# Nanobody mutations at the surface of a PemK-like protein

A tyrosine on a β-strand marks this site on a PemK-like protein from Parabacteroides, with a phenylalanine and a proline following close behind it. The binder was a 125-residue nanobody. All structures and binding effects described here came from computation, and none from measurement.

Target sequence: MKVHQRDIIEVNYLFPDGTTKPHMAIVVSNDELQETEDFFYIAMISSKNYNPQYTYPLDNEMLTKPLSKKSYVICQLIGGYTERDVVKICSRIKSPAFQEVIEKIKQTIF

Starting nanobody: QVQLVESGGGSVQAGGSLRLSCAASGQISGADIFGWFRQAPGKEREGVAALFDALDITYYADSVKGRFTVSLDNAKNTVYLQMNSLKPEDTALYYCAAARPDFVSRSGEKDYDYWGQGTQVTVSA

Predicted complex (target, then binder):
């Protein structure tokens, strides 16, 4: 399933014991990366604000569709996935809020 | 790097409760994955519960679902397994394990990075 930058998706997360669980994530990479390398980067999303130093809170006003729970982008939990790992597309973050997410990621990692 | 030490095992009658503790000697966080495993004599080691606290994910084996609860106390650097309504079939050596999460596309398993030595749980009829 093809995705686009700023999409909020579910990916299959693989536990060390081989169990998979669908989990929300936000696509942070640009669309060209997916087109050329068949690969994209995400940041994980959780309903738990486990460490406010590393999280960006999502408000429904930032989204094209509301999420069922208050959610947080976990800005250090960055991963690489393919179209095969995508379960569904849930929503999309609007551009102004997305720029703030990217800035938080920069502050967290760089 | 990280050493895990289980405690809280012992003998209990069926229907009783025990809480296992897994203390880490190194820094752990809610962004790590934790698992509890058990091995009964003559059986293969099996997964009992897992926790990825940062993503609010827990997993339980069907045989323990509703009776066991896994949790993390970051302040004490300790993972717990609360075991209620214990049965003789729960008798086993219990291990805790930890893994640094990865976020990559893959198929198939990988092992946990760190393992404790185990603590014995014995449930008598």
């Amino acid at each position: 399933m093809k995705v686009h930058q700023r999409d909020i998706i579910e990916v299959n997360y693989l536990f060390p014991d081989g169990t998979t669980k669908p989990h929300m994530a936000i696509v942070v990479s640009n669309d060209e990366l997916q087109e050329t390398e068949d690969f994209f980067y995400i940041a994980m999303i959780s309903s738990k604000n486990y460490n406010p130093q590393y999280t960006y809170p999502l408000d429904n006003e930032m989204l094209t569709k509301p999420l069922s729970k208050k959610s947080y982008v976990i800005c250090q939990l960055i991963g690489g996935y393919t179209e095969r790992d995508v379960v569904k597309i849930c929503s999309r973050i609007k551009s102004p809020a997305f720029q703030e997410v990217i800035e938080k990621i920069k502050q967290t990692i760089f | 790097q990280v050493q895990l030490v289980e405690s809280g095992g012992g003998s209990v009658q069926a229907g009783g409760s025990l809480r296992l503790s897994c203390a880490a000697s190194g820094q752990i966080s809610g962004a790590d994955i934790f698992g509890w495993f058990r091995q009964a004599p003559g059986k293969e080691r099996e997964g009992v519960a897992a926790l990825f606290d940062a993503l609010d994910i827990t997993y339980y084996a069907d045989s323990v679902k509703g009776r066991f609860t896994v949790s993390l106390d970051n302040a004490k650097n300790t993972v717990y397994l609360q075991m209620n309504s214990l049965k003789p079939e729960d008798t086993a050596l219990y291990y805790c394990a930890a893994a640094r999460p990865d976020f990559v596309s893959r198929s198939g398993e990988k092992d946990y990075d760190y393992w404790g030595q185990g603590t014995q749980v014995t449930v008598s009829a």

Residues are numbered sequentially along each chain, without an antibody numbering scheme. Each round mutated the running best, initially the starting nanobody, and was compared with it.

## Round 1: D102N

Asp102 in CDR3 hydrogen-bonded through its backbone to target Tyr13. D102N was evaluated for its effect on binding, and the predicted call was neutral, so it was not kept. Asparagine made the same bond, which suggests that the side chain's charge mattered little.

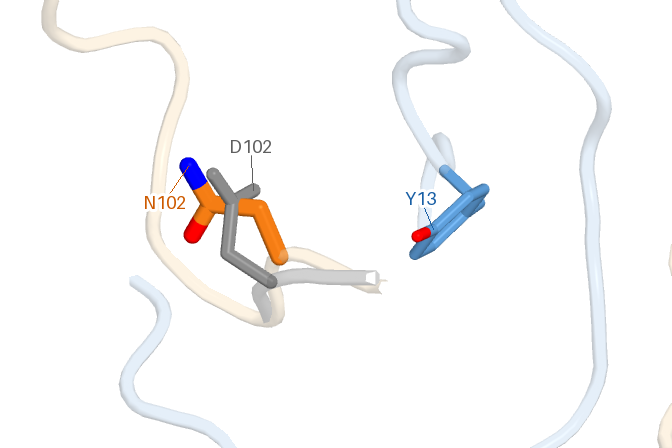
D102N beside target Tyr13, with the old side chain in gray, the new one in orange and the target in blue. These views use one predicted model apiece and draw its polar contacts as dashes; the description keeps to bonds found in a majority of the models.

## Round 2: F52W and Y112F

Phe52 in CDR2 lay against target Tyr13 and Phe15, and Tyr112 in CDR3 against target Pro16. Together, F52W and Y112F probably impaired binding severely, and both were dropped. The variant could not be placed reliably on the target. Tryptophan may have been too bulky, or the lost hydroxyl may have mattered; the pair could not distinguish these.

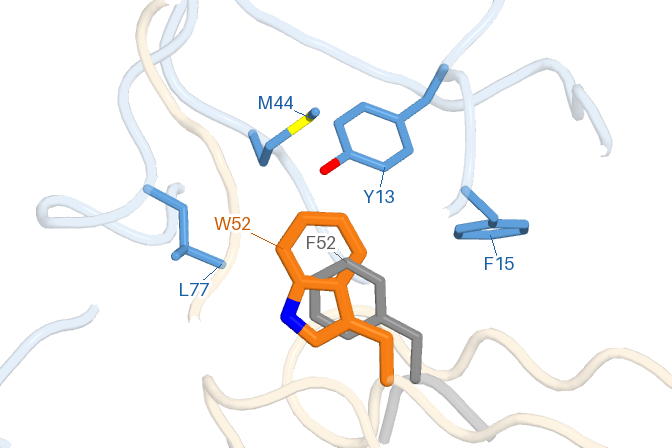
F52W with target Tyr13, Phe15, Met44 and Leu77.

## Round 3: F103I

Phe103 in CDR3 contacted target Tyr13, Met44 and Leu77, and paired backbones with target Gly80. From what the model said, F103I likely had little effect on binding, and it was not kept. Isoleucine touched target Tyr13, Leu77 and Ile78, and its backbone bond moved to Gly79. CDR2 gained contact with target Leu77 while binder Asp56 and Asp102 lost hydrogen bonds, so gains and losses may have cancelled.

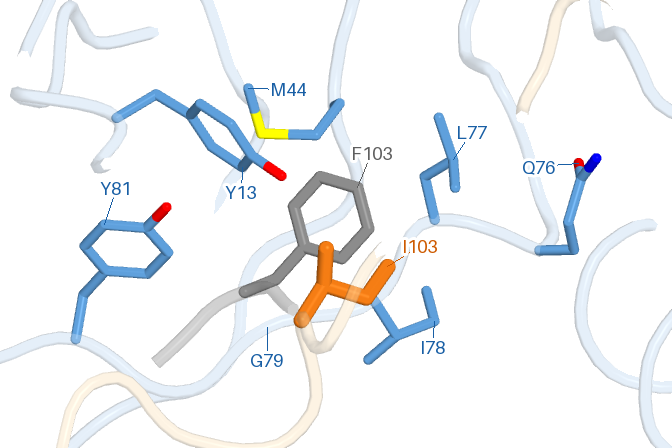
F103I among target Tyr13, Met44, Gln76, Leu77, Ile78, Gly79 and Tyr81.

## Round 4: F103R and G108S

In CDR3, Phe103 occupied the patch around target Met44 and Leu77, while Gly108 only grazed target Leu14. F103R with G108S weakened predicted binding, and both were discarded. No dependable pose emerged. A charge in that nonpolar patch was a plausible cause, though serine could also have disturbed the loop.

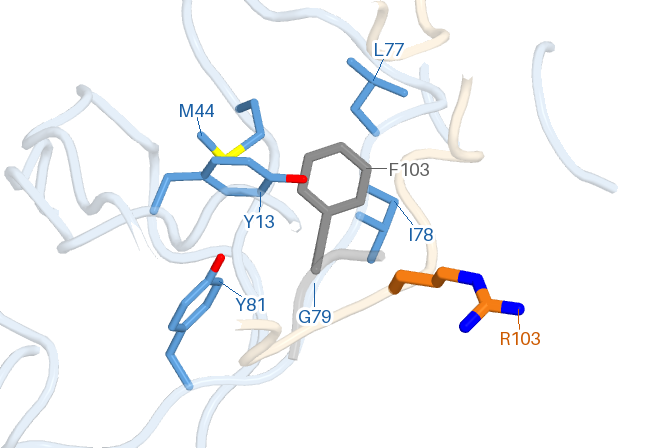
F103R laid onto the earlier pose, with target Tyr13, Met44, Leu77, Ile78, Gly79 and Tyr81.

## Round 5: I57L

Ile57 in CDR2 touched target Phe15 and His23. I57L was assessed as favorable for predicted binding and became the running best. Leucine kept those partners and reached target Tyr13 and Lys21, while binder Thr58 gained a backbone hydrogen bond to Lys21. Although neighboring side chains gave up some contacts, leucine's branch, farther from the backbone, seemed to fit this surface better.

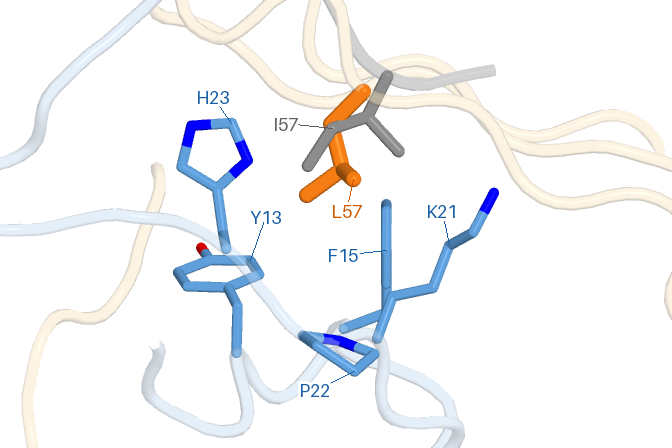
I57L with target Tyr13, Phe15, Lys21, Pro22 and His23.

## Round 6: G30M and S105I

Gly30 in CDR1 brushed target Tyr50. Ser105 in CDR3 paired backbones with target Gly80, touched Tyr81 and hydrogen-bonded to Asp85. G30M with S105I probably made no difference to binding, and neither was kept. Methionine settled against target Tyr50 and CDR2 engaged target Lys48 more, but isoleucine held no stable contact. A gain at one end of the site may have masked a loss at the other.

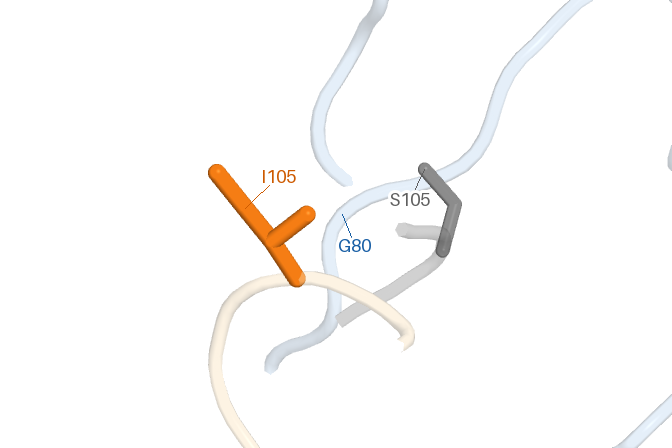
S105I near target Gly80, with the old binder laid onto the new pose.

## Round 7: D56N and S107D

Asp56 in CDR2 hydrogen-bonded to target Ser47, while Ser107 in CDR3 had no lasting partner. According to the model, D56N with S107D likely diminished binding greatly, and the pair was dropped. The bound position became uncertain. Removing a negative charge near target Lys48 could have been costly, but so could adding one to CDR3.

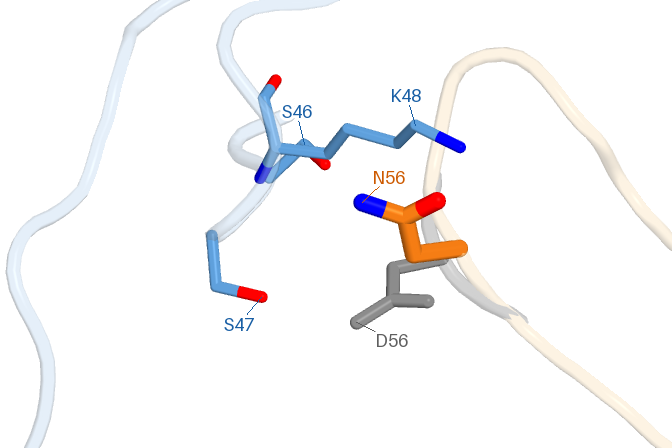
D56N laid onto the earlier pose, beside target Ser46, Ser47 and Lys48.

## Round 8: G30R

Gly30 in CDR1 lay just within reach of target Tyr50. G30R strengthened predicted binding and was carried forward. Arginine hydrogen-bonded to the backbone of Tyr50, and CDR3 gained contacts with target Pro16 and Asp17. The long, hydrogen-donating side chain probably anchored an edge of the site that glycine could hardly use.

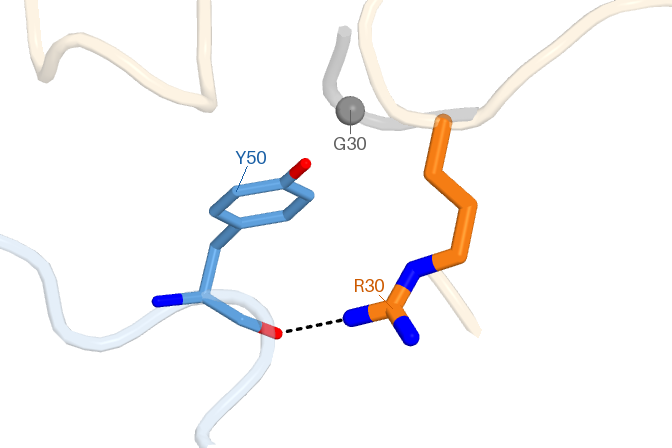
G30R beside target Tyr50.

## Round 9: R106L

Arg106 in CDR3 rested against target Leu14. The computed verdict on R106L was unfavorable, so arginine stayed. Leucine merely skimmed target Thr82, and binder Glu109 and Lys110 lost their contacts with target Asp17 and Pro16. Arginine's reach and polar tip may have helped hold CDR3 along this stretch.

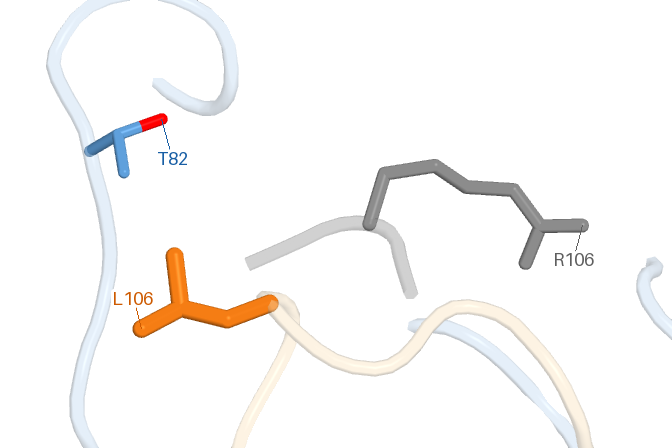
R106L near target Thr82, with the old binder laid onto the new pose.

## Round 10: F103Y

Phe103 in CDR3 still met target Tyr13, Met44, Leu77 and Gly80. F103Y probably left binding about the same and was not adopted. Tyrosine retained only target Leu77, and binder Asp102 and Ser105 lost backbone bonds. New CDR2 contacts with Leu77 may have compensated, but the hydroxyl offered no evident advantage.

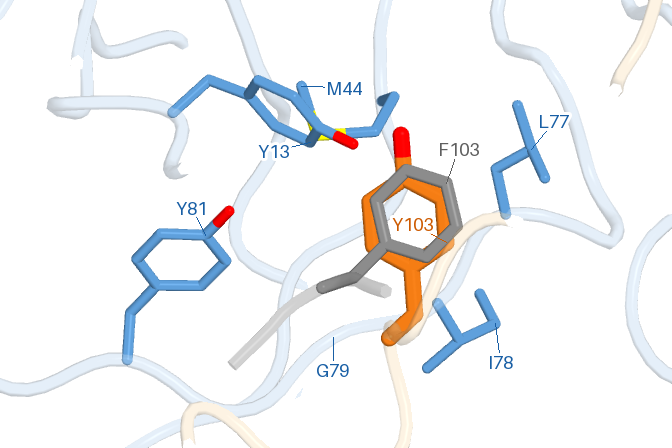
F103Y among target Tyr13, Met44, Leu77, Ile78, Gly79 and Tyr81.

## Round 11: F52I and V104F

Phe52 in CDR2 now touched target Tyr13, and Val104 in CDR3 only skirted target Gly80 and Tyr81. The model indicated that F52I with V104F likely enhanced binding greatly, and both entered the running best.

Ile52 contacted target Tyr13 and Phe15. Phe104 spread across target Phe39, Tyr41, Ile78, Gly79 and Gly80, where the glycines presumably left room for a flat ring beside the aromatics. Covering this surface was an appealing explanation, but neither mutation was tested alone.

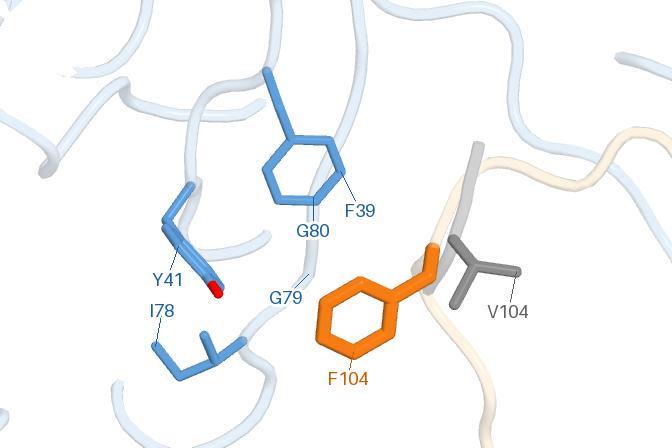
V104F with target Phe39, Tyr41, Ile78, Gly79 and Gly80.

## Round 12: D56T and A99L

Asp56 in CDR2 hydrogen-bonded to target Ser47 and lay against Lys48, while Ala99 in CDR3 made glancing contact with target Pro16. D56T with A99L sharply weakened predicted binding and was discarded. The model found no trustworthy placement. As in round 7, losing the aspartate was suspect, although leucine might instead have crowded the proline.

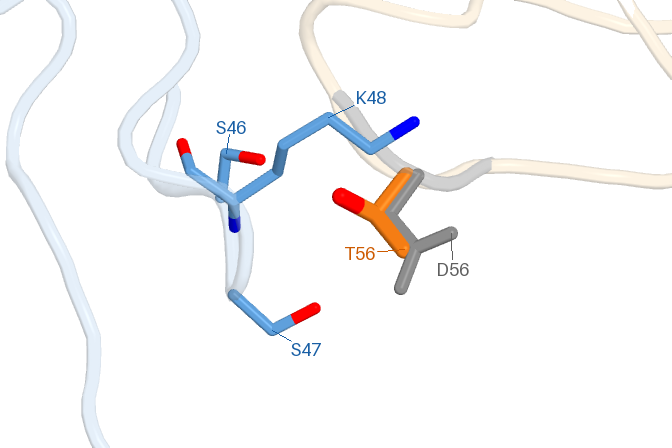
D56T laid onto the earlier pose, beside target Ser46, Ser47 and Lys48.

## Round 13: I33V

Ile33 in CDR1 sat against target Phe15 and Pro16. I33V was evaluated, and the predicted call was favorable, making it the running best. Valine kept both partners, binder Ala99 regained target Pro16, and binder Ile52 lost target Phe15. The smaller side chain may have eased crowding, but the contacts did not clearly explain the gain.

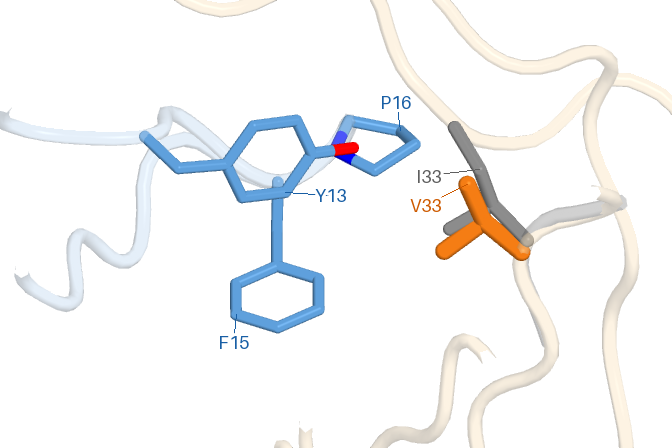
I33V with target Tyr13, Phe15 and Pro16.

## Round 14: Y112R

Tyr112 in CDR3 leaned on target Pro16 and Asp17. Y112R probably impaired binding badly and was not kept. Arginine found no stable partner despite the nearby aspartate, and binder Val33 and Ala99 lost contact with target Phe15 and Pro16, respectively. Aromatic rings stack well on proline, and a flexible, charged chain apparently could not supply that support.

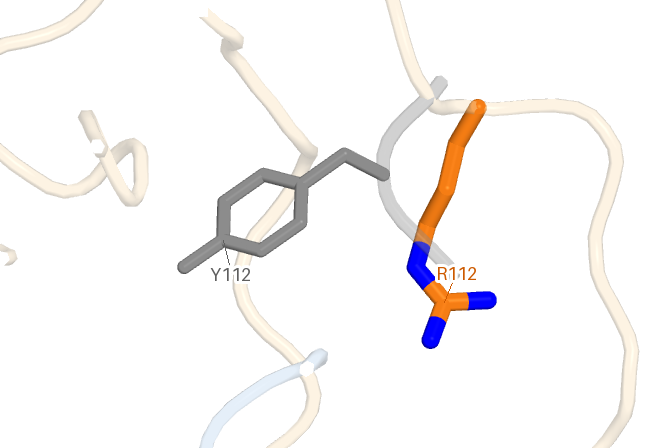
Y112R with the old binder laid onto the new pose and no target residue close enough to draw.

## Round 15: L55V

Leu55 in CDR2 contacted target His23, Met44 and Leu77, and its backbone hydrogen-bonded to target Ser46. From what the model said, L55V likely diminished binding, so leucine remained. Valine kept target His23 and Met44 but missed Leu77, and its backbone bond switched to His23. Binder Arg30 and Asp53 also lost hydrogen bonds, suggesting that the shorter side chain seated CDR2 less well.

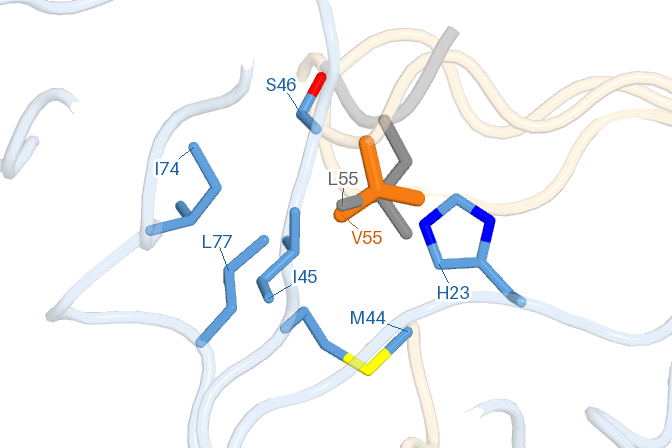
L55V among target His23, Met44, Ile45, Ser46, Ile74 and Leu77.

## Round 16: L57I

Leu57 in CDR2 spanned target Tyr13, Phe15, Lys21 and His23. L57I greatly weakened predicted binding and was dropped. Isoleucine reached only Phe15 and His23, and binder Leu55 lost its hold on target His23 and Ser46. This mirrored round 5 and, because the two residues are isomers, pointed to shape as the deciding feature.

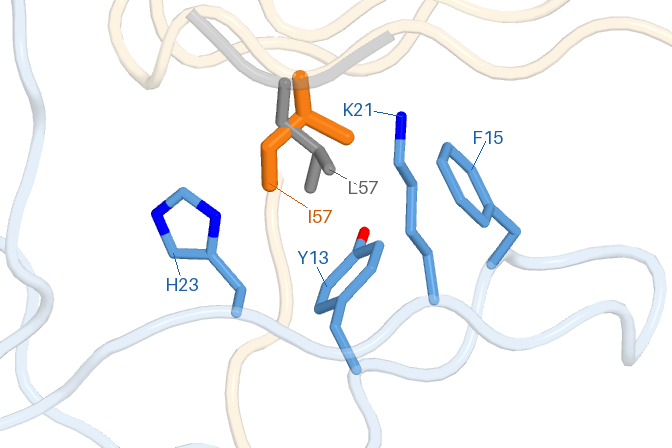
L57I with target Tyr13, Phe15, Lys21 and His23.

## Round 17: D53A and R106I

Asp53 in CDR2 formed a salt bridge and a backbone hydrogen bond with target Lys48. Arg106 in CDR3 touched target Leu14 and hydrogen-bonded to the backbones of Leu14 and Phe15. D53A with R106I was predicted to be strongly unfavorable, and neither was kept.

The pose shifted, leaving alanine without a stable partner and isoleucine grazing target Phe39, Gly80 and Thr82. Both mutations removed polar anchors. Round 9 made the loss of arginine a likely contributor, but the share due to aspartate remained unknown.

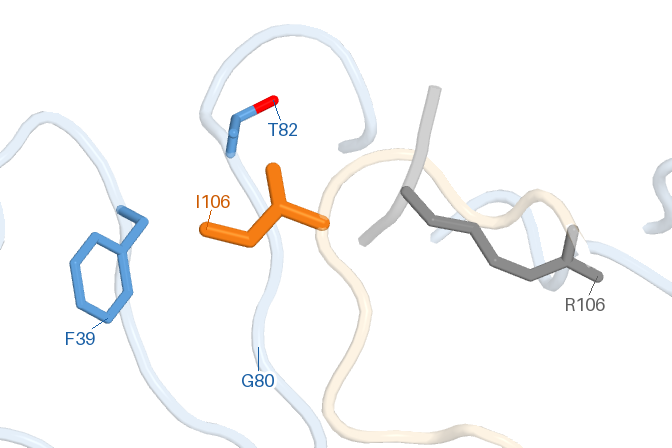
R106I near target Phe39, Gly80 and Thr82, with the old binder laid onto the new pose.

## Round 18: F103I

Phe103, now next to Phe104 in CDR3, still contacted target Tyr13, Met44, Leu77 and Gly80. F103I probably impaired binding and was not kept. Isoleucine gained target Ile78 and Gly79 but lost Tyr13, and binder Phe104 lost target Tyr41. Since the same mutation was neutral in round 3, its cost seemed to depend on the surroundings, perhaps including the adjacent ring.

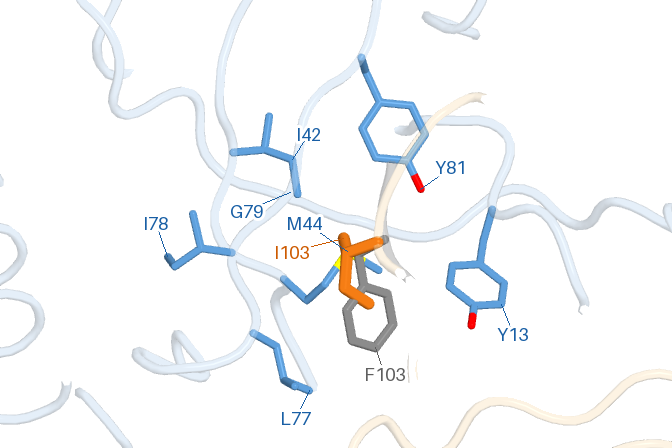
F103I among target Tyr13, Ile42, Met44, Leu77, Ile78, Gly79 and Tyr81.

## The resulting design

The overall best came from round 13 and carried G30R, I33V, F52I, I57L and V104F. It was predicted to bind far better than the starting nanobody, with a confidently modelled interface.

Final nanobody: QVQLVESGGGSVQAGGSLRLSCAASGQISRADVFGWFRQAPGKEREGVAALIDALDLTYYADSVKGRFTVSLDNAKNTVYLQMNSLKPEDTALYYCAAARPDFFSRSGEKDYDYWGQGTQVTVSA

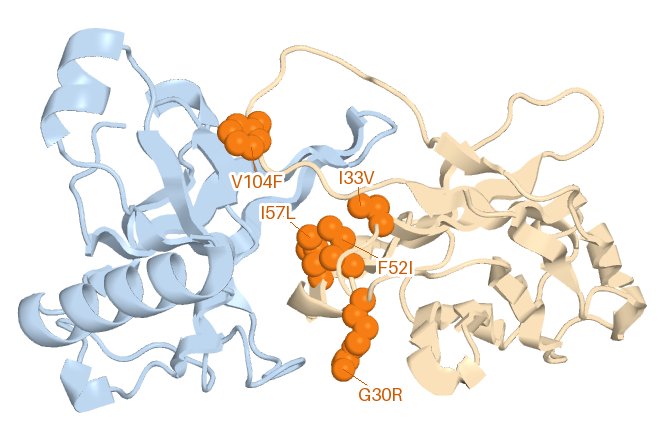
The final complex, with the target in pale blue, the binder in pale orange and side chains that differ from the start as orange spheres.

## What the target wants from a binder

The predictions favored closely fitted nonpolar side chains across target Tyr13, Phe15, His23, Met44 and Leu77: leucine at binder positions 55 and 57, valine at 33 and phenylalanine at 103, although 103 tolerated some alternatives in earlier designs. Ile52 and Phe104 were favored as a pair, the latter covering the surface by target Phe39 and Tyr41. Binder Tyr112 supplied a ring against target Pro16.

Around this core, the predictions favored polar anchors, with binder Arg30 reaching the backbone of target Tyr50 and Arg106 that of Leu14 and Phe15. Binder Asp53 and Asp56, facing target Ser47 and Lys48, also looked worth preserving, though they were only mutated alongside other positions.

The predictions argued against β-branched replacements at 55 or 57, aliphatic residues at 106 and arginine at 112. On the weaker evidence of paired mutations, they also disfavored a charge at 103 and extra bulk at 52 or 99.